# Mutating a nanobody against an MmcQ/YjbR family protein

The target is an MmcQ/YjbR family DNA-binding protein from Tessaracoccus: MPHAFDPHHPTLVRVRQLALALPGAAEKLVVGHPAFYTRKVFAYFGMSYKTGDTWTHNPVSVSVLLPDDERLALLEEARCFVPGYIGPAGFVGVLLDDATDWEEIGELLEESFRLTAGARLVAALDGRHRSS

The starting nanobody, numbered sequentially along its chain: QVQLQESGGGLVQPGGSLTLSCAASGYTRSIITMGWFRQAPGKENEGVAAIYIFDGAATYADSVKGRFTISRDNAKDTVYLRMNSLKPEDTAIYYCASLSALSGPNDEYDYWGQGTQVTVSS

In silico complex, binder last:
Amino acid sequence: MPHAFDPHHPTLVRVRQLALALPGAAEKLVVGHPAFYTRKVFAYFGMSYKTGDTWTHNPVSVSVLLPDDERLALLEEARCFVPGYIGPAGFVGVLLDDATDWEEIGELLEESFRLTAGARLVAALDGRHRSS
Amino acid sequence: QVQLQESGGGLVQPGGSLTLSCAASGYTRSIITMGWFRQAPGKENEGVAAIYIFDGAATYADSVKGRFTISRDNAKDTVYLRMNSLKPEDTAIYYCASLSALSGPNDEYDYWGQGTQVTVSS
């Protein structure tokens, strides 16, 4: 599949900056979409989703892995969705627009990182927080 | 942590049919794609067929299109490869593999089965 998004899309660039600031984070394409990973993927950009029989393709969005209770709570919000392909794994998608709270997005990315990166990288992040 | 178990390999005559099964266990809800690969003696590992677990969309290598069919039974976490019109060139060890939504550093399938031998000869 060709790229789902312009690699220079302003919102993707901003998500990338936040994701790649986390210790050991890198970027790849999975199912044609940008994915951010360490030991495991902790975020996807632009995943499509289905409402009833209608697909919304490649929305400007970020998807993160969260504990089930937090994911279900977020899914009560209109901006949140169950992304296609990765939803069953525990990812929740968040639509991004001019009203986006980017501090919240950074916190969601960090939480997903903490669930996926393993103790060594989490300790590296905690060391940064203590020194800042 | 996903474990994959293949079964259904064996000896078959040219023109014959065989169905391979791959049962997944462990944290199977993370799987986004399952596929079949094969390796003949002295050759590179070759992708044969893959299926997206979410919607059942399938892809095939050109060499097997029209002869092989991949399908899934999500209730059993099992994927099948039905192989018809088998040729001696299909002789190989067939491996089941899965790609997780959580797969890390590379784009390759992250869990692999042990393989099952398929031999097509008269």
């Amino acid at each position: 599949m060709p790229h789902a998004f312009d690699p220079h899309h302003p919102t993707l660039v901003r998500v990338r900056q936040l994701a790649l600031a986390l210790p050991g984070a890198a970027e790849k394409l999975v199912v044609g979409h940008p994915a951010f990973y360490t030991r495991k993927v902790f975020a996807y950009f632009g995943m499509s989703y289905k409402t009833g029989d209608t697909w919304t393709h490649n929305p400007v969005s970020v998807s993160v892995l969260l504990p089930d209770d937090e994911r279900l709570a977020l899914l009560e919000e209109a901006r949140c969705f169950v992304p296609g392909y990765i939803g069953p794994a525990g990812f929740v998608g968040v639509l991004l627009d001019d009203a986006t709270d980017w501090e919240e997005i950074g916190e969601l990315l960090e939480e997903s990182f903490r669930l996926t990166a393993g103790a060594r990288l989490v300790a590296a992040l905690d060391g940064r927080h203590r020194s800042s | 942590q996903v474990q994959l178990q293949e079964s259904g390999g064996g000896l078959v005559q040219p023109g014959g049919s065989l169905t391979l099964s791959c049962a997944a266990s462990g944290y199977t809800r993370s799987i986004i794609t399952m596929g079949w690969f094969r390796q003949a003696p002295g050759k590179e590992n070759e992708g044969v067929a893959a299926i997206y677990i979410f919607d059942g969309a399938a892809t095939y290598a050109d060499s097997v299109k029209g002869r092989f069919t991949i399908s899934r039974d999500n209730a059993k976490d099992t994927v099948y490869l039905r192989m018809n019109s088998l040729k001696p060139e299909d002789t190989a060890i067939y491996y089941c593999a899965s790609l997780s939504a959580l797969s890390g550093p590379n784009d390759e399938y992250d869990y692999w089965g042990q393989g099952t031998q398929v031999t097509v000869s008269s």

All structures and binding effects here come from computation, not measurement.

1. What does Phe54→His do in the nanobody's CDR2 loop? The starting design cannot be placed reliably on the target, so the phenylalanine's contacts are unknown. Computed binding goes down. The mutant, with its more polar ring, is no easier to place, leaving the cause open.

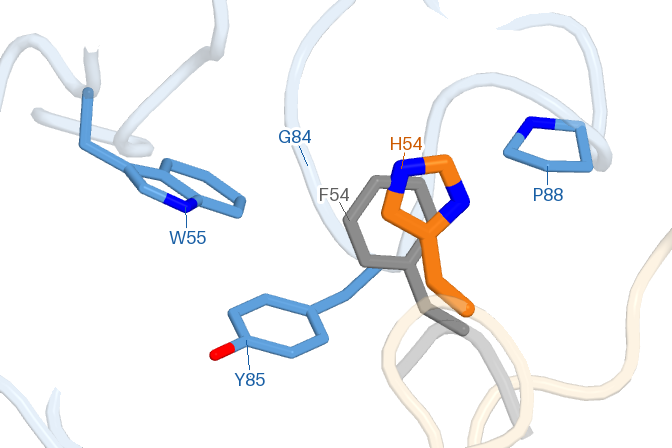
Phe54→His near target Trp55, Gly84, Tyr85 and Pro88, with the old side chain gray, the new one orange and target residues blue. The close-ups each come from a single predicted structure, whose polar contacts are dashed; only those that persist from model to model count as bonds in the text.

2. What if Phe54→Gly removes that side chain altogether? This mutant is predicted to bind worse than the start. Glycine gives up surface and can loosen a loop, but there is no dependable structure to confirm either explanation.

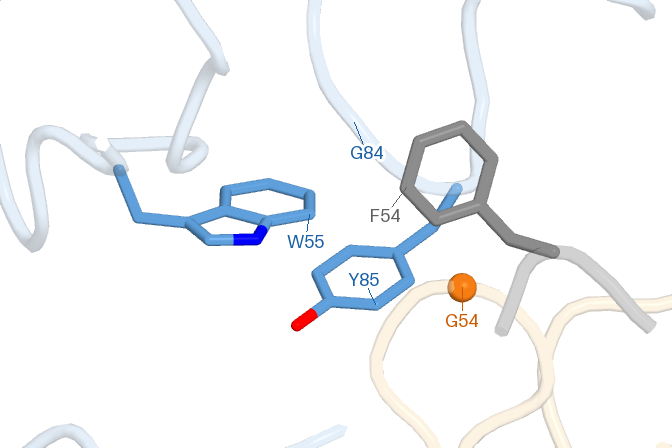
Phe54→Gly, with target Trp55, Gly84 and Tyr85.

3. How does the nanobody respond when Ile32→Ala shortens a CDR1 side chain whose partners are unknown? By the model, it is less likely to bind than the start. Its placement remains uncertain, so a loss of useful hydrophobic surface is only a guess.

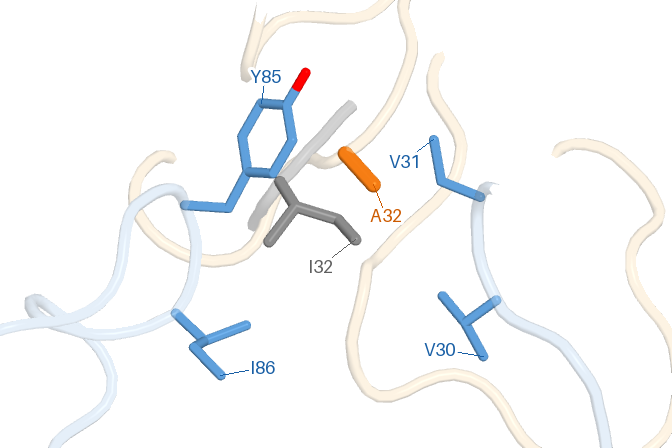
Ile32→Ala, with target Val30, Val31, Tyr85 and Ile86.

4. In CDR3, what comes of Leu102→Ser, which trades a greasy side chain for a small polar one? Computed binding falls below that of the start. Neither version gives trustworthy contacts, though the result may reflect a preference for nonpolar bulk here.

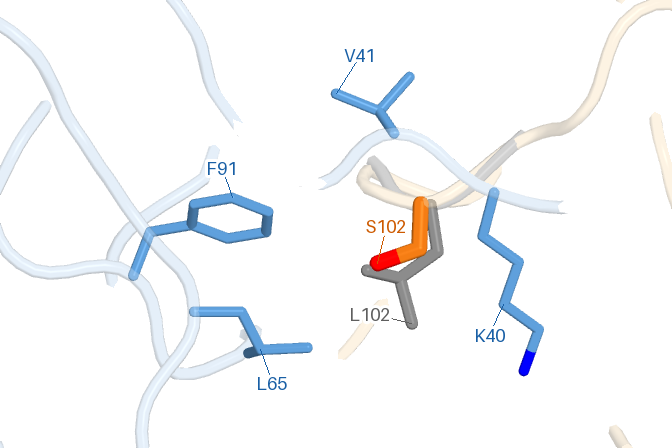
Leu102→Ser, with target Lys40, Val41, Leu65 and Phe91.

5. Back in CDR1, what happens when Ile32→Tyr introduces a large ring? The mutant is predicted to bind worse, and the start remains the best design so far. There are still no reliable contacts, but since alanine and tyrosine both lose ground, the position may favor a medium-sized aliphatic residue.

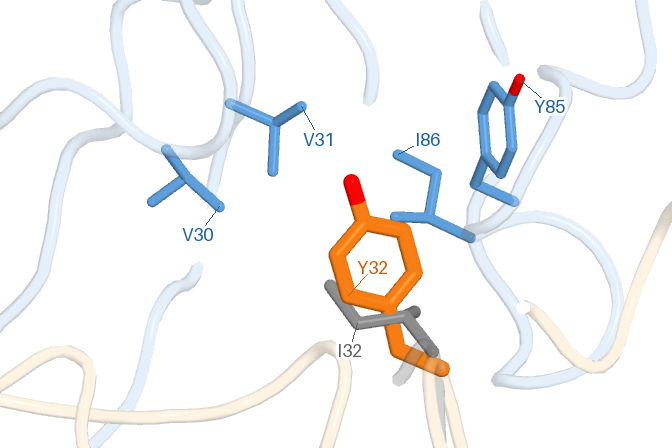
Ile32→Tyr, with target Val30, Val31, Tyr85 and Ile86.

6. Next door, what does Thr33→Ile do by keeping a branched shape while dropping the hydroxyl? Computed binding rises sharply, and the mutation is carried forward. The nanobody now settles into a credible position, with Ile33 just grazing target Val31. So slight a contact hardly explains so large a gain; perhaps isoleucine also helps to organize the binding loops.

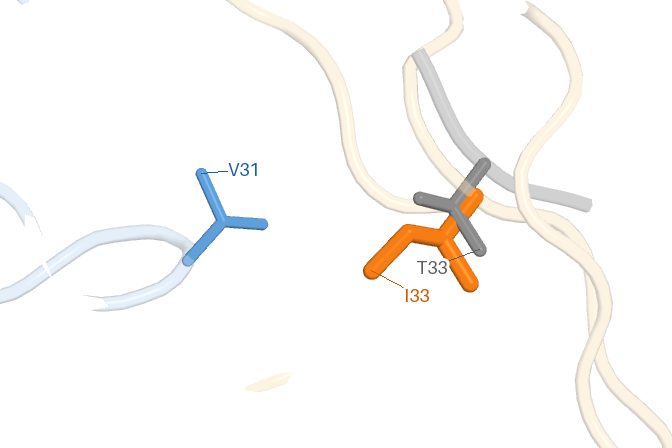
Thr33→Ile, with target Val31.

7. Tyr52 in CDR2 rests against target Val31 and Tyr85, so what follows when Tyr52→Phe removes its hydroxyl? Predicted binding is about level with the best design so far, and tyrosine stays. Phenylalanine keeps both contacts, suggesting that the ring does the packing. Elsewhere, nanobody Arg29 loses a hydrogen bond to the backbone of target Pro88, at no evident net cost.

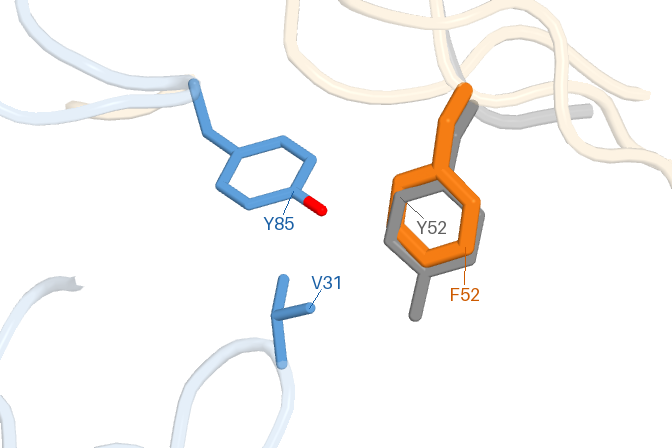
Tyr52→Phe, with target Val31 and Tyr85.

8. Ser103 in CDR3 hydrogen-bonds to target Lys28 and pairs backbone to backbone with target Val41. What does the extra methyl group of Ser103→Thr change? The mutant is predicted to bind better and becomes the best design so far. Threonine keeps the backbone bond, gives up the one to Lys28 and nestles against target Val30. The nonpolar contact probably outweighs a hydrogen bond for which water can compete.

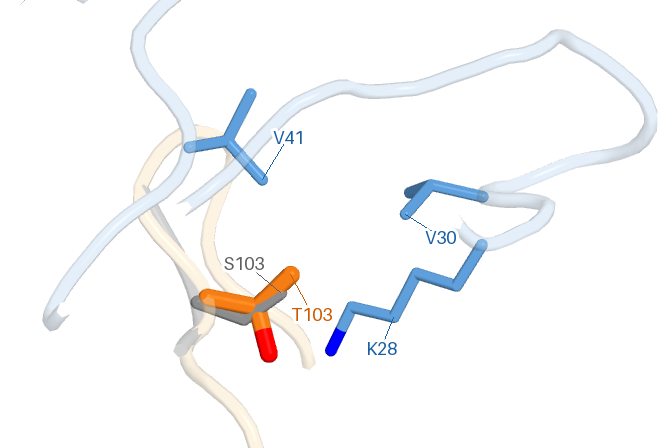
Ser103→Thr, with target Lys28, Val30 and Val41.

9. Ala57 in CDR2 has no consistent contact with the target. Does Ala57→Lys, adding length and positive charge, make a difference? Computed binding hardly moves, and alanine is retained. Lysine finds no lasting partner either, presumably because it remains in solvent.

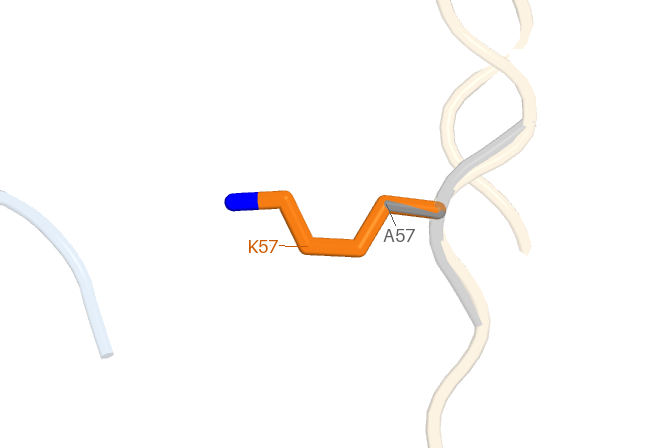
Ala57→Lys, with no target residue near enough to draw.

10. In the best design so far, Arg29 of CDR1 only brushes target Pro88 and Ala89. What if Arg29→Asp reverses its charge? By the model, the nanobody is far less likely to bind, so arginine stays. The mutant can no longer be placed with confidence. Those faint contacts do not account for the drop, which could involve longer-range electrostatics or an altered loop shape.

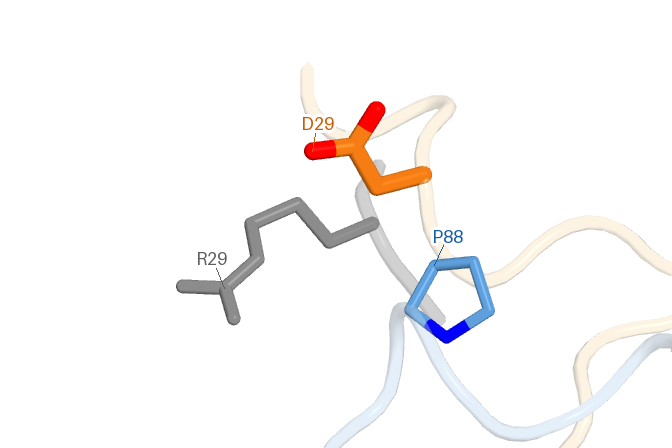
Arg29→Asp, with target Pro88.

11. Ser100 in CDR3 makes glancing contact with target Tyr44, so how does Ser100→Gly fare? It is predicted to bind about as well as the best design so far and is not adopted. Glycine makes the same light contact, which suggests that the serine side chain contributes little.

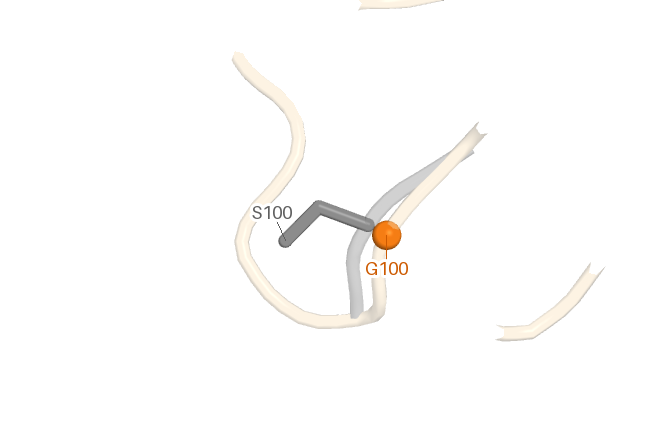
A close-up of Ser100→Gly in the nanobody.

12. Asp107 in CDR3 lies just within reach of target Lys28. What happens when Asp107→Thr takes away its negative charge? Computed binding is essentially unchanged, and aspartate remains. Threonine skims the same lysine, so the opposite charges probably do not form an important salt bridge.

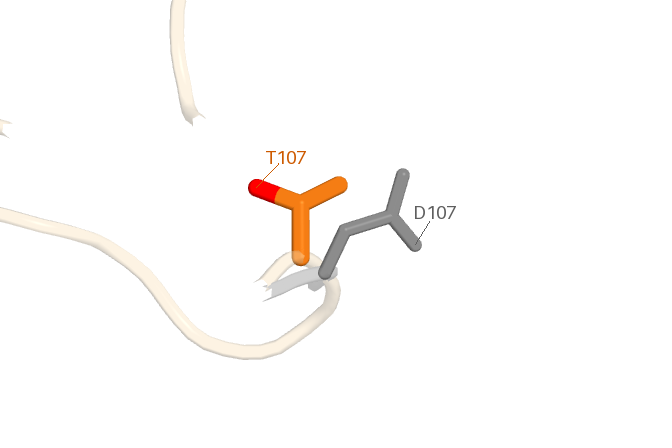
A close-up of Asp107→Thr in the nanobody.

13. Nanobody Tyr52 still lies against target Val31 and Tyr85. How does a branched aliphatic replacement, Tyr52→Ile, compare? It is predicted to bind worse and is set aside. Isoleucine reaches Tyr85 but loses Val31, and nanobody Thr103 also loses its packing against target Val30. Given that phenylalanine is tolerated, an aromatic ring seems to fill this space better.

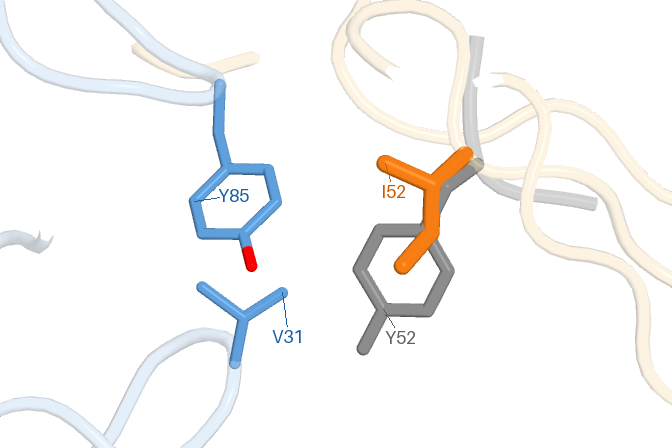
Tyr52→Ile, with target Val31 and Tyr85.

14. Leu102 in CDR3 sits against target Lys40 and Phe91. What does Leu102→His do there? Computed binding drops steeply, and leucine is kept. The mutant has no dependable placement. Serine also fares worse here, in the starting design, so the likely preference is for a nonpolar partner to the phenylalanine ring and the hydrocarbon stretch of the lysine.

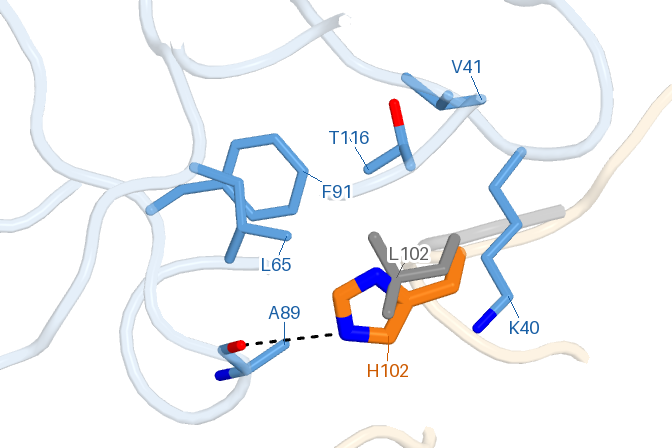
Leu102→His, with target residues including Lys40, Val41, Leu65 and Phe91.

15. In the best design so far, Phe54 of CDR2 leans on target Trp55, Gly84 and Tyr85. What results when Phe54→Gln puts a flexible amide in its place? The nanobody is more likely to bind, by the model, and the mutation is kept. Glutamine lets go of Trp55 and Gly84 but stays against Tyr85 and hydrogen-bonds to its backbone, which plausibly repays the lost packing. Glycine has no side chain to make that bond, and histidine may lack the reach, although both were tried in the starting design, so the comparison is loose.

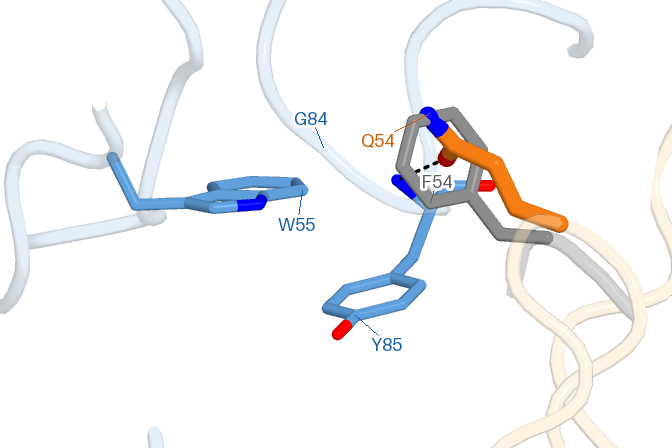
Phe54→Gln, with target Trp55, Gly84 and Tyr85.

The best design overall combines Thr33→Ile, Ser103→Thr and Phe54→Gln. It is predicted to bind far better than the start, and its interface is modelled with moderate confidence.

Its sequence is: QVQLQESGGGLVQPGGSLTLSCAASGYTRSIIIMGWFRQAPGKENEGVAAIYIQDGAATYADSVKGRFTISRDNAKDTVYLRMNSLKPEDTAIYYCASLSALTGPNDEYDYWGQGTQVTVSS

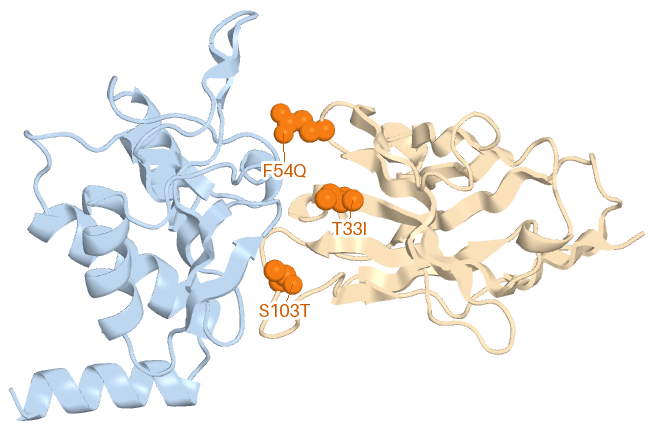
The final complex, with the target pale blue, the nanobody pale orange and the side chains that differ from the start as orange spheres.

What, then, does this target want from a binder? The predictions favor a grip in two parts. In the first, CDR1 and CDR2 gather around target Tyr85: nanobody Ile32, Tyr52 and Gln54 press against it, Gln54 and Asp55 hydrogen-bond to it, and Ile32 also meets target Ile86. The preferred side chains are a medium aliphatic one at 32, an aromatic ring at 52 and an amide able to reach the target backbone at 54. Isoleucine at 33 brings the largest predicted gain despite little direct contact.

In the second, CDR3 combines backbone hydrogen bonds with nonpolar packing. The backbones of nanobody Ala101, Thr103 and Gly104 bond to target Tyr44, Val41 and Lys28, respectively. Nanobody Leu102 covers target Lys40 and Phe91, Thr103 meets target Val30, and Pro105 lies against target Tyr37 and Arg39. Here the predictions favor a hydrophobic side chain at 102 and a small branched one at 103. The roles of nanobody positions 55, 101, 104 and 105 rest on the modelled structure alone.

The predictions argue against polar residues at nanobody position 102, aspartate in place of Arg29, loss of the ring at 52, and much smaller or larger side chains at 32. The mutations tried at 57, 100 and 107 make little difference, but positions 29 and 33 show that a residue with scant contact can still matter greatly to computed binding.